Mutating a nanobody against a bacterial cupin protein

The target is an (S)-ureidoglycine aminohydrolase cupin domain-containing protein from Actinomycetes, and the sequence used here may be just one domain of it. The binding site lies mostly on beta strands, with a few loop residues, and mixes hydrophobic side chains with many acidic ones.

Target sequence: MSDRLLSPDVLAHDLAPLTTLGDAEVGLWGMEPGVDHDTEADEVFVVLAGRGTVEFEDGEVVDLAPGVAVRLRAGERTTWTVTERLRKVYVAR

Starting nanobody (VHH): QVQLVESGGGLVQAGGSLRLSCAASGFTFSINTMAWYRQAPGKEREWVAAIRSSGSKTKYADSVKGRFTISRDNAKNTVYLQMNSLKPEDTAVYYCYVLYEEQYWGQGTQVTVSA

Predicted starting complex, target first:
């Protein structure tokens, strides 16, 4: 198997670290419908599938849909409301 | 070099508890997802639980949900698996796992749950 191919289908799995690139992890993370509360790492993610919102402590709400990219900073507390099963690729440090 | 060293396994009666530890070195622990897998005799190795770098994002196999808790202490480069309400079906060698440039596994720690 070529070390260039990290996944033949990123939507096939709900959880997969894919690679480490320098000091960052690239991986896949899914979220089921419902409400979750998290404390974030230093991260960028791109939504691959699903729908929802993420709300930040300052009251900002970002709508999530395929193609949306979001920057998260370490220590941010967030509230996630997922209405369609969410799948995303992340780069986090 | 990457090293993962599990400890905390042993023999316990059904309904009991054990806490596994995995000491990690040789990589930047604080950024990587850490996971536990287990392998029972005659079976394929199966995923048990995973925890993202922040420690707040976790996932569990259905067979252990509500009984096992994964946690991490980034200051100590250690990941833990608290196993409660143990069943004979939990008997296995438990492995710590990280993907850092390539896959790394610990040597494993044996957990035996007697009826």
């Amino acid at each position: 198997m070529s070390d260039r191919l990290l996944s033949p289908d990123v939507l096939a799995h709900d959880l997969a670290p894919l690679t480490t690139l320098g000091d960052a992890e690239v991986g896949l993370w899914g979220m089921e419908p419902g409400v979750d509360h998290d404390t974030e790492a230093d991260e960028v993610f791109v939504v691959l599938a699903g729908r929802g919102t993420v709300e930040f402590e300052d009251g900002e709400v970002v709508d999530l849909a395929p193609g949306v990219a979001v920057r998260l900073r370490a220590g941010e507390r967030t509230t996630w409301t997922v209405t369609e099963r969410l799948r995303k690729v992340y780069v986090a440090r | 070099q990457v090293q993962l060293v599990e400890s905390g396994g042993g023999l316990v009666q059904a309904g009991g508890s054990l806490r596994l530890s995995c000491a990690a070195s040789g990589f930047t622990f604080s950024i990587n997802t850490m996971a536990w897998y287990r392998q029972a005799p005659g079976k394929e190795r199966e995923w048990v639980a995973a925890i993202r770098s922040s420690g707040s994002k976790t996932k569990y196999a259905d067979s252990v949900k509500g009984r096992f808790t994964i946690s991490r202490d980034n200051a100590k480069n250690t990941v833990y698996l608290q196993m409660n309400s143990l069943k004979p079906e939990d008997t296995a060698v438990y492995y710590c796992y990280v993907l850092y440039e390539e896959q790394y596994w610990g040597q494993g720690t044996q957990v035996t749950v007697s009826a």

Residues are numbered sequentially along each chain, without an antibody numbering scheme. Every structure and binding effect here is predicted by computer, and none is measured.

On the target, Leu15, Pro17, Leu18, Trp29 and Tyr90 offer surfaces to pack against, while Asp14, Asp23, Glu25, Asp38, Glu40 and Glu43 supply negative charge. The nanobody meets them with CDR1 (including positions 31 to 33), CDR2 (50 to 59) and CDR3 (99 to 101). Each round places mutations in the parent sequence, the best nanobody so far, and compares the variant with it. Mutations are always in the nanobody.

Round 1. Do Ile31Val, Ser56Gly and Leu99Ile together weaken or strengthen binding to the target?

Result: They weaken predicted binding, and the parent sequence stays. Ile31 lies against the target's Asp23, Ala24 and Arg93, but the shorter valine reaches only Arg93. Glycine has no hydroxyl to keep Ser56's hydrogen bond to the target's Thr39 backbone. Ile99 holds the target's Pro17 and Leu18 and adds Thr19. The target's Thr20 gains a backbone hydrogen bond with the nanobody's Glu101 but loses its contacts with Asn32 and Tyr100. The losses seem to outweigh the gains.

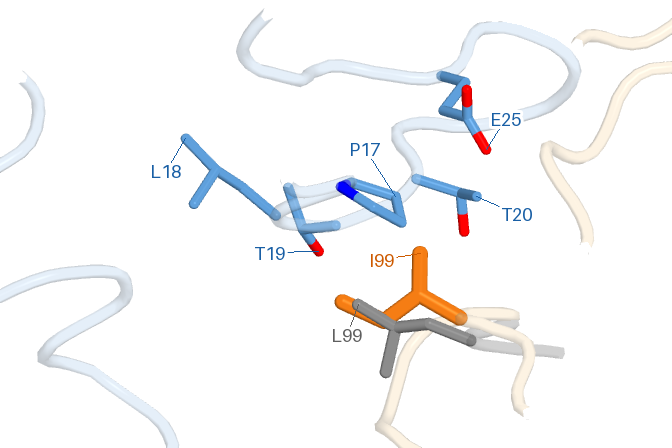
Leu99Ile near Pro17, Leu18 and Thr19, with the old side chain gray, the new one orange and the target's residues blue. These views use one predicted model apiece and draw its polar contacts as dashes; the text follows the consensus of the predictions, so the two can differ.

Round 2. What's the binding outcome of Ile31Met, Thr33Tyr and Ser56Tyr?

Result: A large predicted reduction, with no reliable placement on the target. The parent's Thr33 rests on the target's Pro17 and hydrogen bonds to its Glu25 and Tyr90. A tyrosine ring may not fit such a snug spot, although the mutations at 31 and 56 also disturb existing contacts.

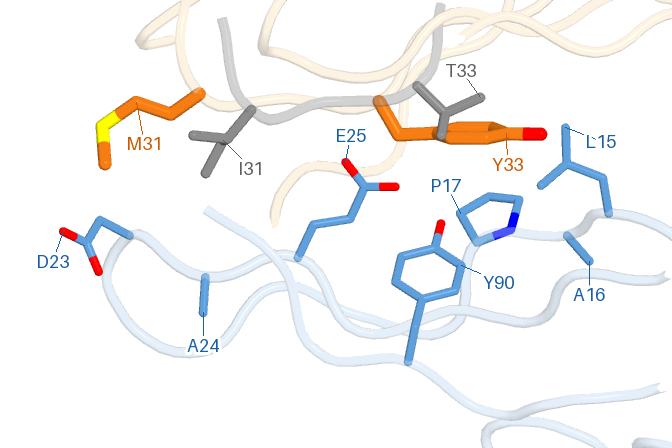
Thr33Tyr and Ile31Met near the target's Pro17, Asp23, Glu25 and Tyr90.

Round 3. Say whether Asn32Asp with Ser56Gly raises binding.

Result: It doesn't; it sharply lowers predicted binding, and the complex cannot be modelled with confidence. Both original residues make hydrogen bonds, Asn32 to the target's Thr20 and Ser56 to its Thr39 backbone. Aspartate also brings negative charge near the target's Glu25, so repulsion may contribute.

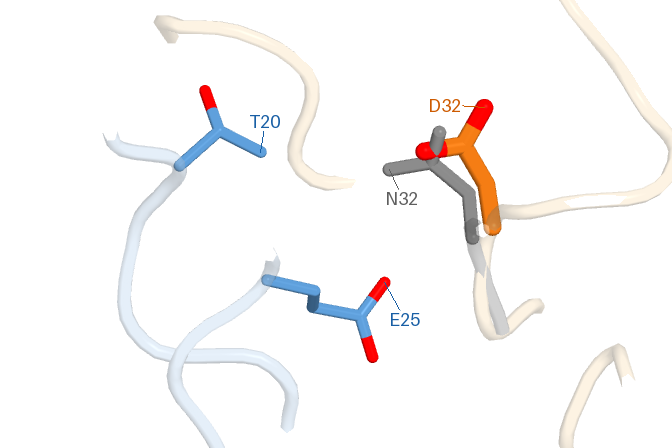
Asn32Asp beside the target's Thr20 and Glu25.

Round 4. Judge the Ser54Ala variant: does binding to the target drop?

Result: No, it holds steady in the prediction, and the parent sequence is kept. Ser54 only grazes the target's Thr39, and alanine brushes Thr39, Glu40 and Ala41 just as lightly. The hydrogen bond from the nanobody's Thr33 to the target's Tyr90 disappears, which suggests that this bond is dispensable.

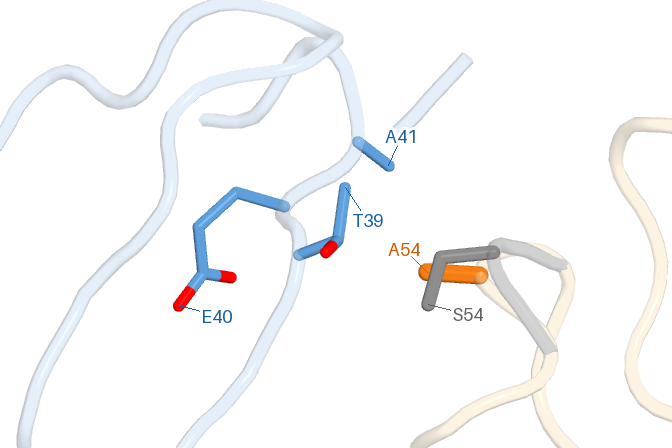
Ser54Ala beside the target's Thr39, Glu40 and Ala41.

Round 5. Should I expect Ser56Gly with Lys59His to boost binding?

Result: No, expect a decline. Lys59 lies across the target's Leu15 and Trp29, forms a salt bridge with Asp14 and hydrogen bonds to the Gly30 backbone. Histidine, shorter and mostly uncharged, keeps only the packing. Gly56 again lets go of the target's Thr39, and Ile31 loses its contacts. The nanobody's Tyr37 and Trp47 pick up the target's Asp14, apparently without making up the difference.

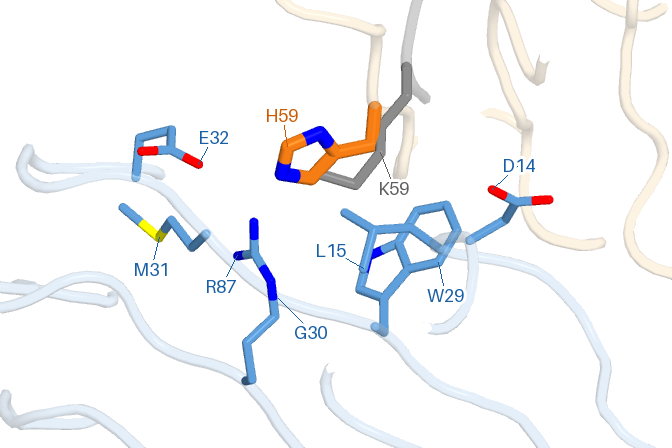
Lys59His near the target's Asp14, Leu15, Trp29 and Gly30.

Round 6. If Thr58Ala and Tyr100Phe were the only differences from the parent sequence, would binding remain the same?

Result: Yes, it is predicted to stay about the same, so neither is adopted. Alanine gives up only a faint contact with the target's Trp29. Phenylalanine sits against the target's Thr20 as tyrosine does, suggesting that the hydroxyl adds little. The nanobody's Arg52 trades packing on the target's Trp29 for Leu15.

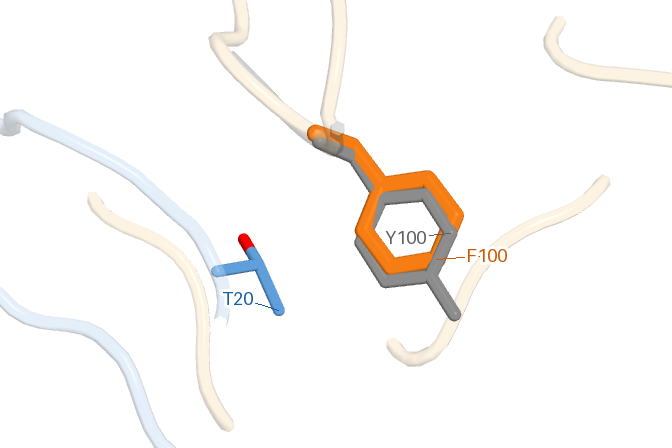
Tyr100Phe beside the target's Thr20.

Round 7. Do Arg52Asp, Thr58Asn and Leu99Ile weaken or strengthen binding?

Result: They greatly weaken predicted binding, leaving no dependable model of the complex. Arg52 packs against the target's Trp29 and Tyr90 and pairs with Glu43. Aspartate would face that glutamate with a like charge, a plausible cause, though the mutations at 58 and 99 cannot be ruled out.

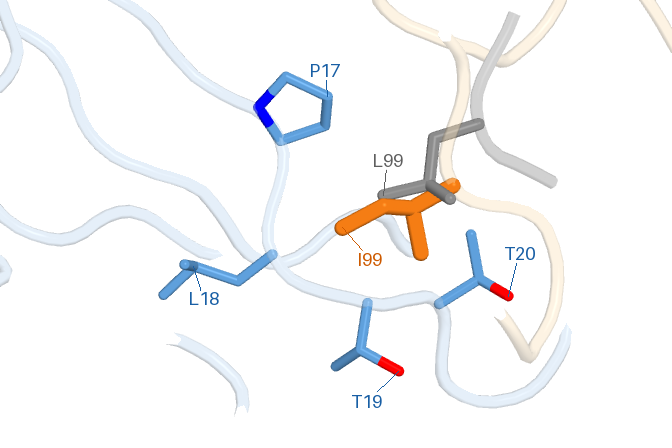
Leu99Ile near the target's Pro17, Leu18, Thr19 and Thr20.

Round 8. What's the binding outcome of Thr33Lys?

Result: A steep predicted reduction, and the nanobody finds no convincing position. This time a single mutation is responsible. Lysine might seem a good partner for the target's Glu25, but threonine already hydrogen bonds to it while fitting against Pro17. A long, charged chain probably lacks room here.

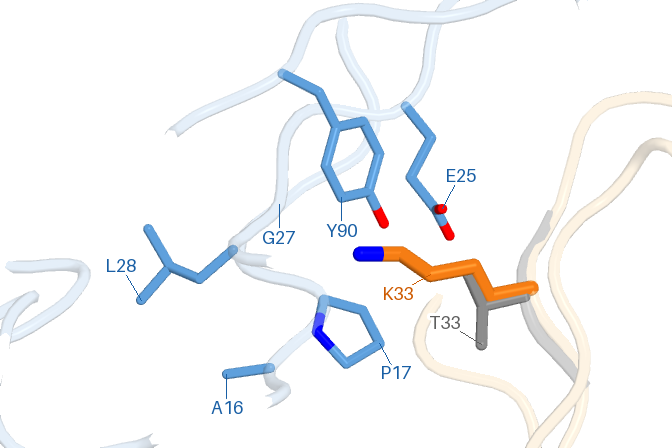
Thr33Lys, laid onto the parent's pose, near the target's Pro17, Glu25 and Tyr90.

Round 9. Say whether Thr33Tyr, Arg52Lys and Ser54Ala raise binding.

Result: They don't; predicted binding falls a long way, and the placement is uncertain. Ser54Ala is neutral alone, and Lys52 keeps a positive charge that could pair with the target's Glu43. Suspicion therefore falls mainly on tyrosine crowding the space Thr33 fills beside the target's Pro17 and Glu25.

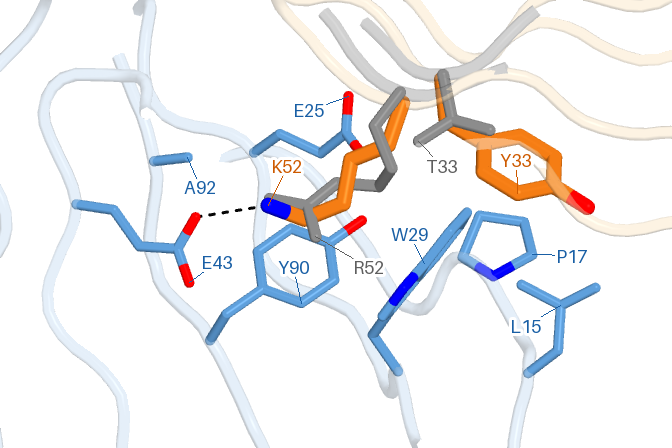
Thr33Tyr and Arg52Lys near the target's Pro17, Glu25, Glu43 and Tyr90.

Round 10. Judge the variant with Thr33Arg, Ser54Asn and Lys57Met: does binding drop?

Result: Yes, it drops heavily in the prediction, again without a trustworthy complex. Arginine is another large residue at position 33. Methionine could imitate Lys57's packing on the target's Trp29, but cannot form its salt bridges with Asp38 and Glu40. Either change could be costly, and the part played by Asn54 is unknown.

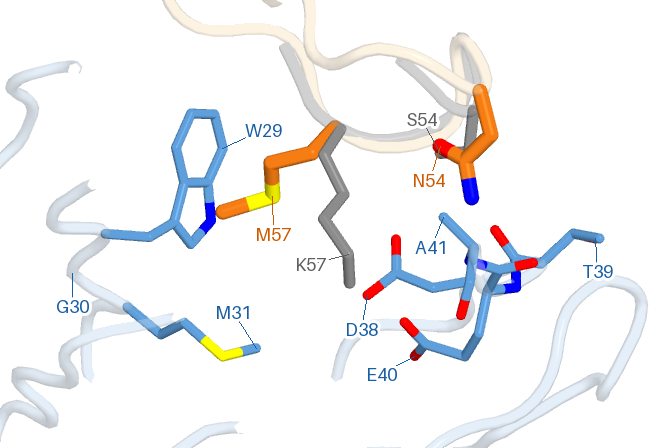
Lys57Met and Ser54Asn, laid onto the parent's pose, near the target's Trp29, Asp38, Thr39 and Glu40.

Round 11. Should I expect Asn32Arg, Ser56Thr and Lys59Arg to boost binding?

Result: Yes, a boost is predicted, and this variant becomes the parent sequence. In place of Asn32's bond to the target's Thr20, Arg32 reaches the backbone of Gly22 and Asp23 and lies against Asp23. Thr56 keeps the hydrogen bond to the target's Thr39 backbone and, with its extra methyl group, packs against Asp38 and Thr39. Arg59 preserves the target contacts with Leu15, Trp29 and Gly30, though its salt bridge with Asp14 gives way to packing.

Elsewhere, the nanobody's Arg52, Leu99 and Glu101 gain contacts with the target's Leu15, Thr19 and Thr20 respectively, while Ile31 leaves Ala24 and Tyr100 loosens from Thr20. The credit belongs to the three mutations as a set.

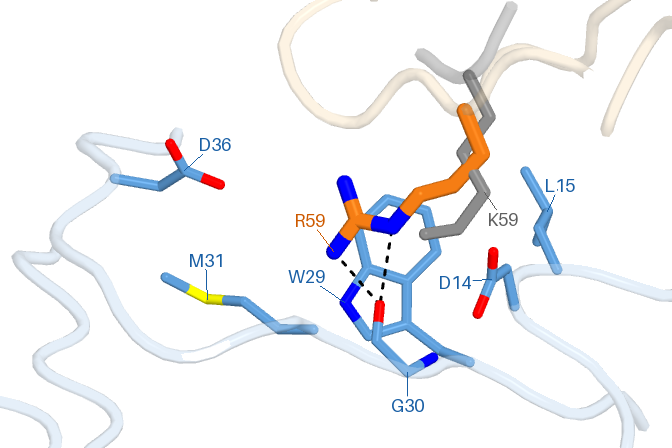
Lys59Arg near the target's Asp14, Leu15, Trp29 and Gly30.

Round 12. If Arg32Pro and Thr56Pro were the only differences from the parent sequence, would binding remain the same?

Result: No, it is predicted to decrease. Proline cannot donate hydrogen bonds, and it restricts the backbone. Pro32 gives up the target's Gly22 and Asp23 and merely skims Thr20 and Glu25, while Pro56 makes no lasting contact. The nanobody's Ser54 also loses a hydrogen bond it now makes to the target's Thr39 backbone, and Ile31 and Thr33 lose the target's Arg93 and Tyr90.

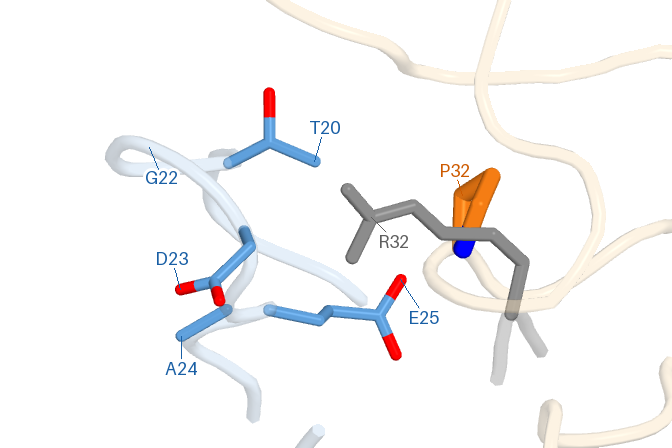
Arg32Pro near the target's Thr20, Gly22, Asp23 and Glu25.

Round 13. Does Tyr100Asp weaken or strengthen binding?

Result: It strengthens predicted binding and joins the parent sequence. Both tyrosine and aspartate make only glancing contact with the target's Thr20, so the contacts do not explain the gain.

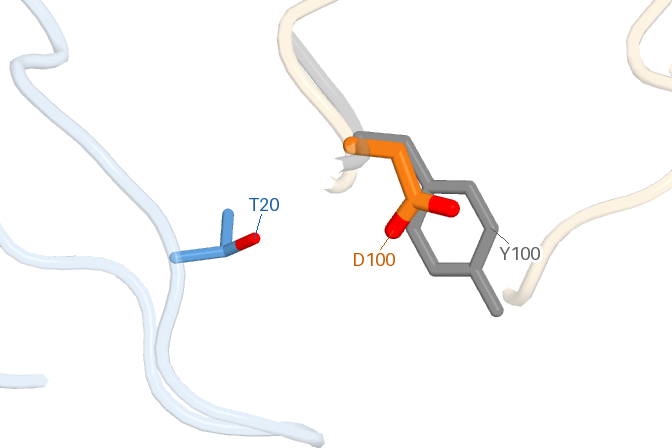
Tyr100Asp beside the target's Thr20.

Round 14. What's the binding outcome of Arg32Met with Lys57Asn?

Result: A large predicted reduction. Met32 packs against the target's Thr20, as Arg32 does in this parent, but cannot hydrogen bond to the Gly22 and Asp23 backbone. Asn57 hydrogen bonds to the target's Trp29 and Asp38 but forfeits the salt bridge with Glu40. The nanobody's Arg59 gains one with the target's Asp14, yet removing two positive charges from an acidic interface probably costs more.

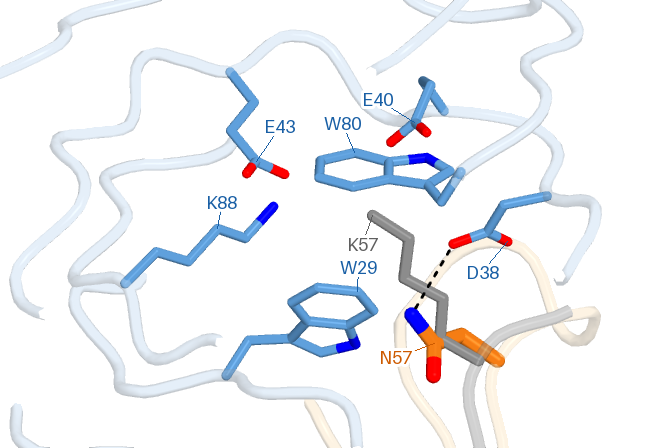
Lys57Asn near the target's Trp29, Asp38, Glu40 and Lys88.

Round 15. Say whether Ile51Phe, Arg52Ile and Ser54His raise binding.

Result: They don't; they lower predicted binding substantially, and the nanobody shifts on the target. Phe51 loses a faint contact with the target's Leu15. Ile52 keeps Leu15 but drops Tyr90 and Glu43. His54 leaves the target's Thr39 for Asp23, Glu25 and Arg93, where CDR1 normally sits, and the nanobody's Ile31, Arg32 and Thr33 each lose a contact there. That displacement may explain the decline, despite new target contacts from Trp47 and Ser53.

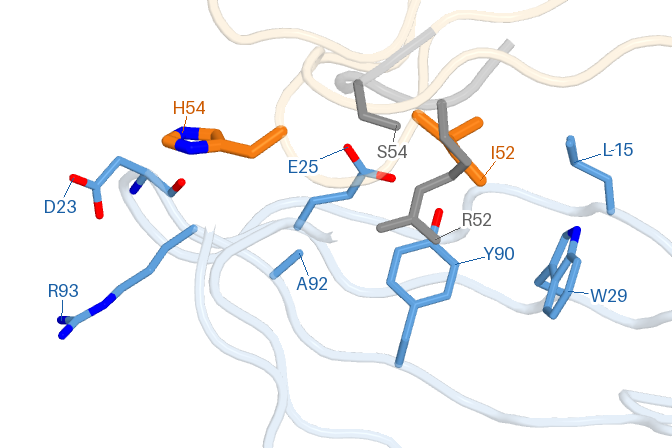
Arg52Ile and Ser54His near the target's Leu15, Asp23, Glu25, Tyr90 and Arg93.

Round 16. Judge the variant with Ala50Gly and Arg52Pro: does binding drop?

Result: No, it is predicted to climb, and both mutations are carried forward. Gly50 eases off the target's Leu15, while Pro52 stays against it and the nanobody's Thr33 now reaches it too. Arginine's contacts with the target's Tyr90 and Glu43 go, but so does its unfavorable closeness to the target's positive Lys88. The nanobody's Lys57 gains a backbone hydrogen bond to the target's Trp29 and a salt bridge with Asp38. The smaller pair may let CDR2 settle closer, and the Glu43 salt bridge appears unnecessary.

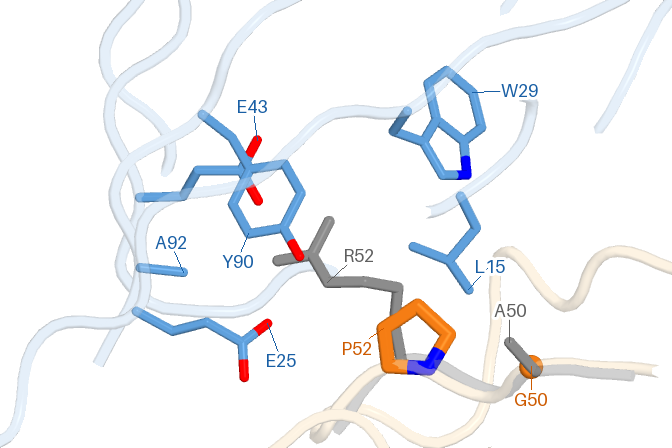
Arg52Pro and Ala50Gly near the target's Leu15, Trp29, Glu43 and Tyr90.

Round 17. Should I expect Arg59Trp to boost binding?

Result: No, expect a severe decline, with no credible bound arrangement. Arg59 runs along the target's Asp14, Leu15 and Trp29 and hydrogen bonds to the Gly30 backbone. Tryptophan is rigid, bulky and uncharged, and probably cannot follow the same path.

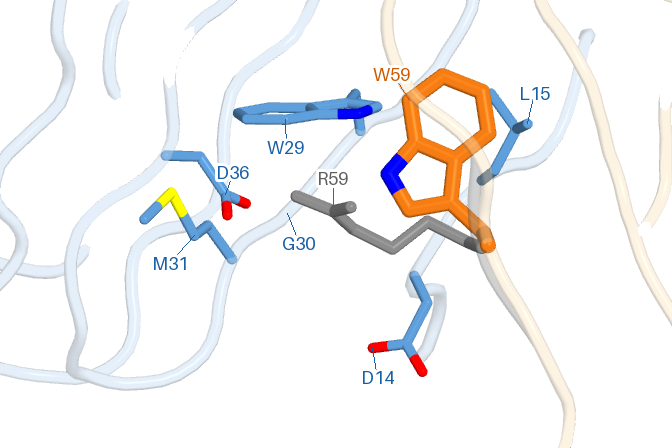
Arg59Trp, laid onto the parent's pose, near the target's Asp14, Leu15, Trp29 and Gly30.

The best design is the round 16 variant, carrying Asn32Arg, Ala50Gly, Arg52Pro, Ser56Thr, Lys59Arg and Tyr100Asp. Its interface is modelled with confidence, and it is predicted to bind far better than the starting nanobody.

Final sequence: QVQLVESGGGLVQAGGSLRLSCAASGFTFSIRTMAWYRQAPGKEREWVAGIPSSGTKTRYADSVKGRFTISRDNAKNTVYLQMNSLKPEDTAVYYCYVLDEEQYWGQGTQVTVSA

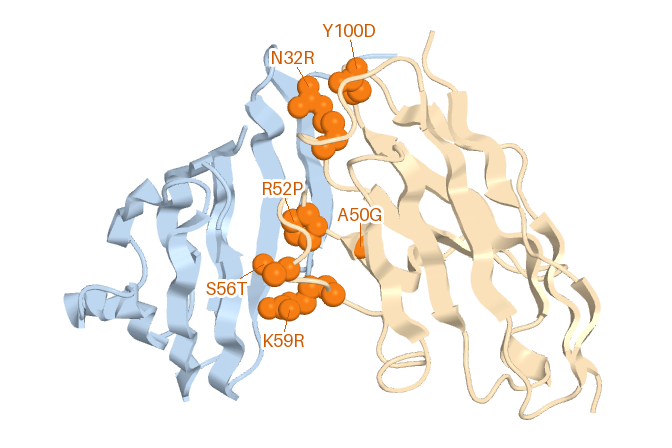
The whole final complex, with the target pale blue, the nanobody pale orange and side chains that differ from the start as orange spheres.

For this target, the predictions favor long, positive side chains at three nanobody positions. Arg32 reaches the target's Gly22 and Asp23 backbone, Lys57 lies on Trp29 and pairs with Asp38 and Glu40, and Arg59 spans Leu15 and Trp29 to reach Gly30. Between them, the predictions favor compact residues: threonine at 33 against the target's Leu15, Pro17 and Glu25, glycine and proline together at 50 and 52, and small hydroxyl side chains at 54 and 56 for the Thr39 backbone. Ile31 and Leu99 add packing against the target's Asp23 and Arg93 and its Pro17 to Thr19 stretch, and Glu101 makes a backbone bond with Thr20. Aspartate is preferred to tyrosine at 100, for reasons that remain unclear.

The clearest things to avoid are large residues at 33 and tryptophan at 59. On weaker evidence from combined mutations, the predictions also disfavor aspartate at 32 or 52, removing the positive charge at 57 or 59, and losing the hydroxyl at 56.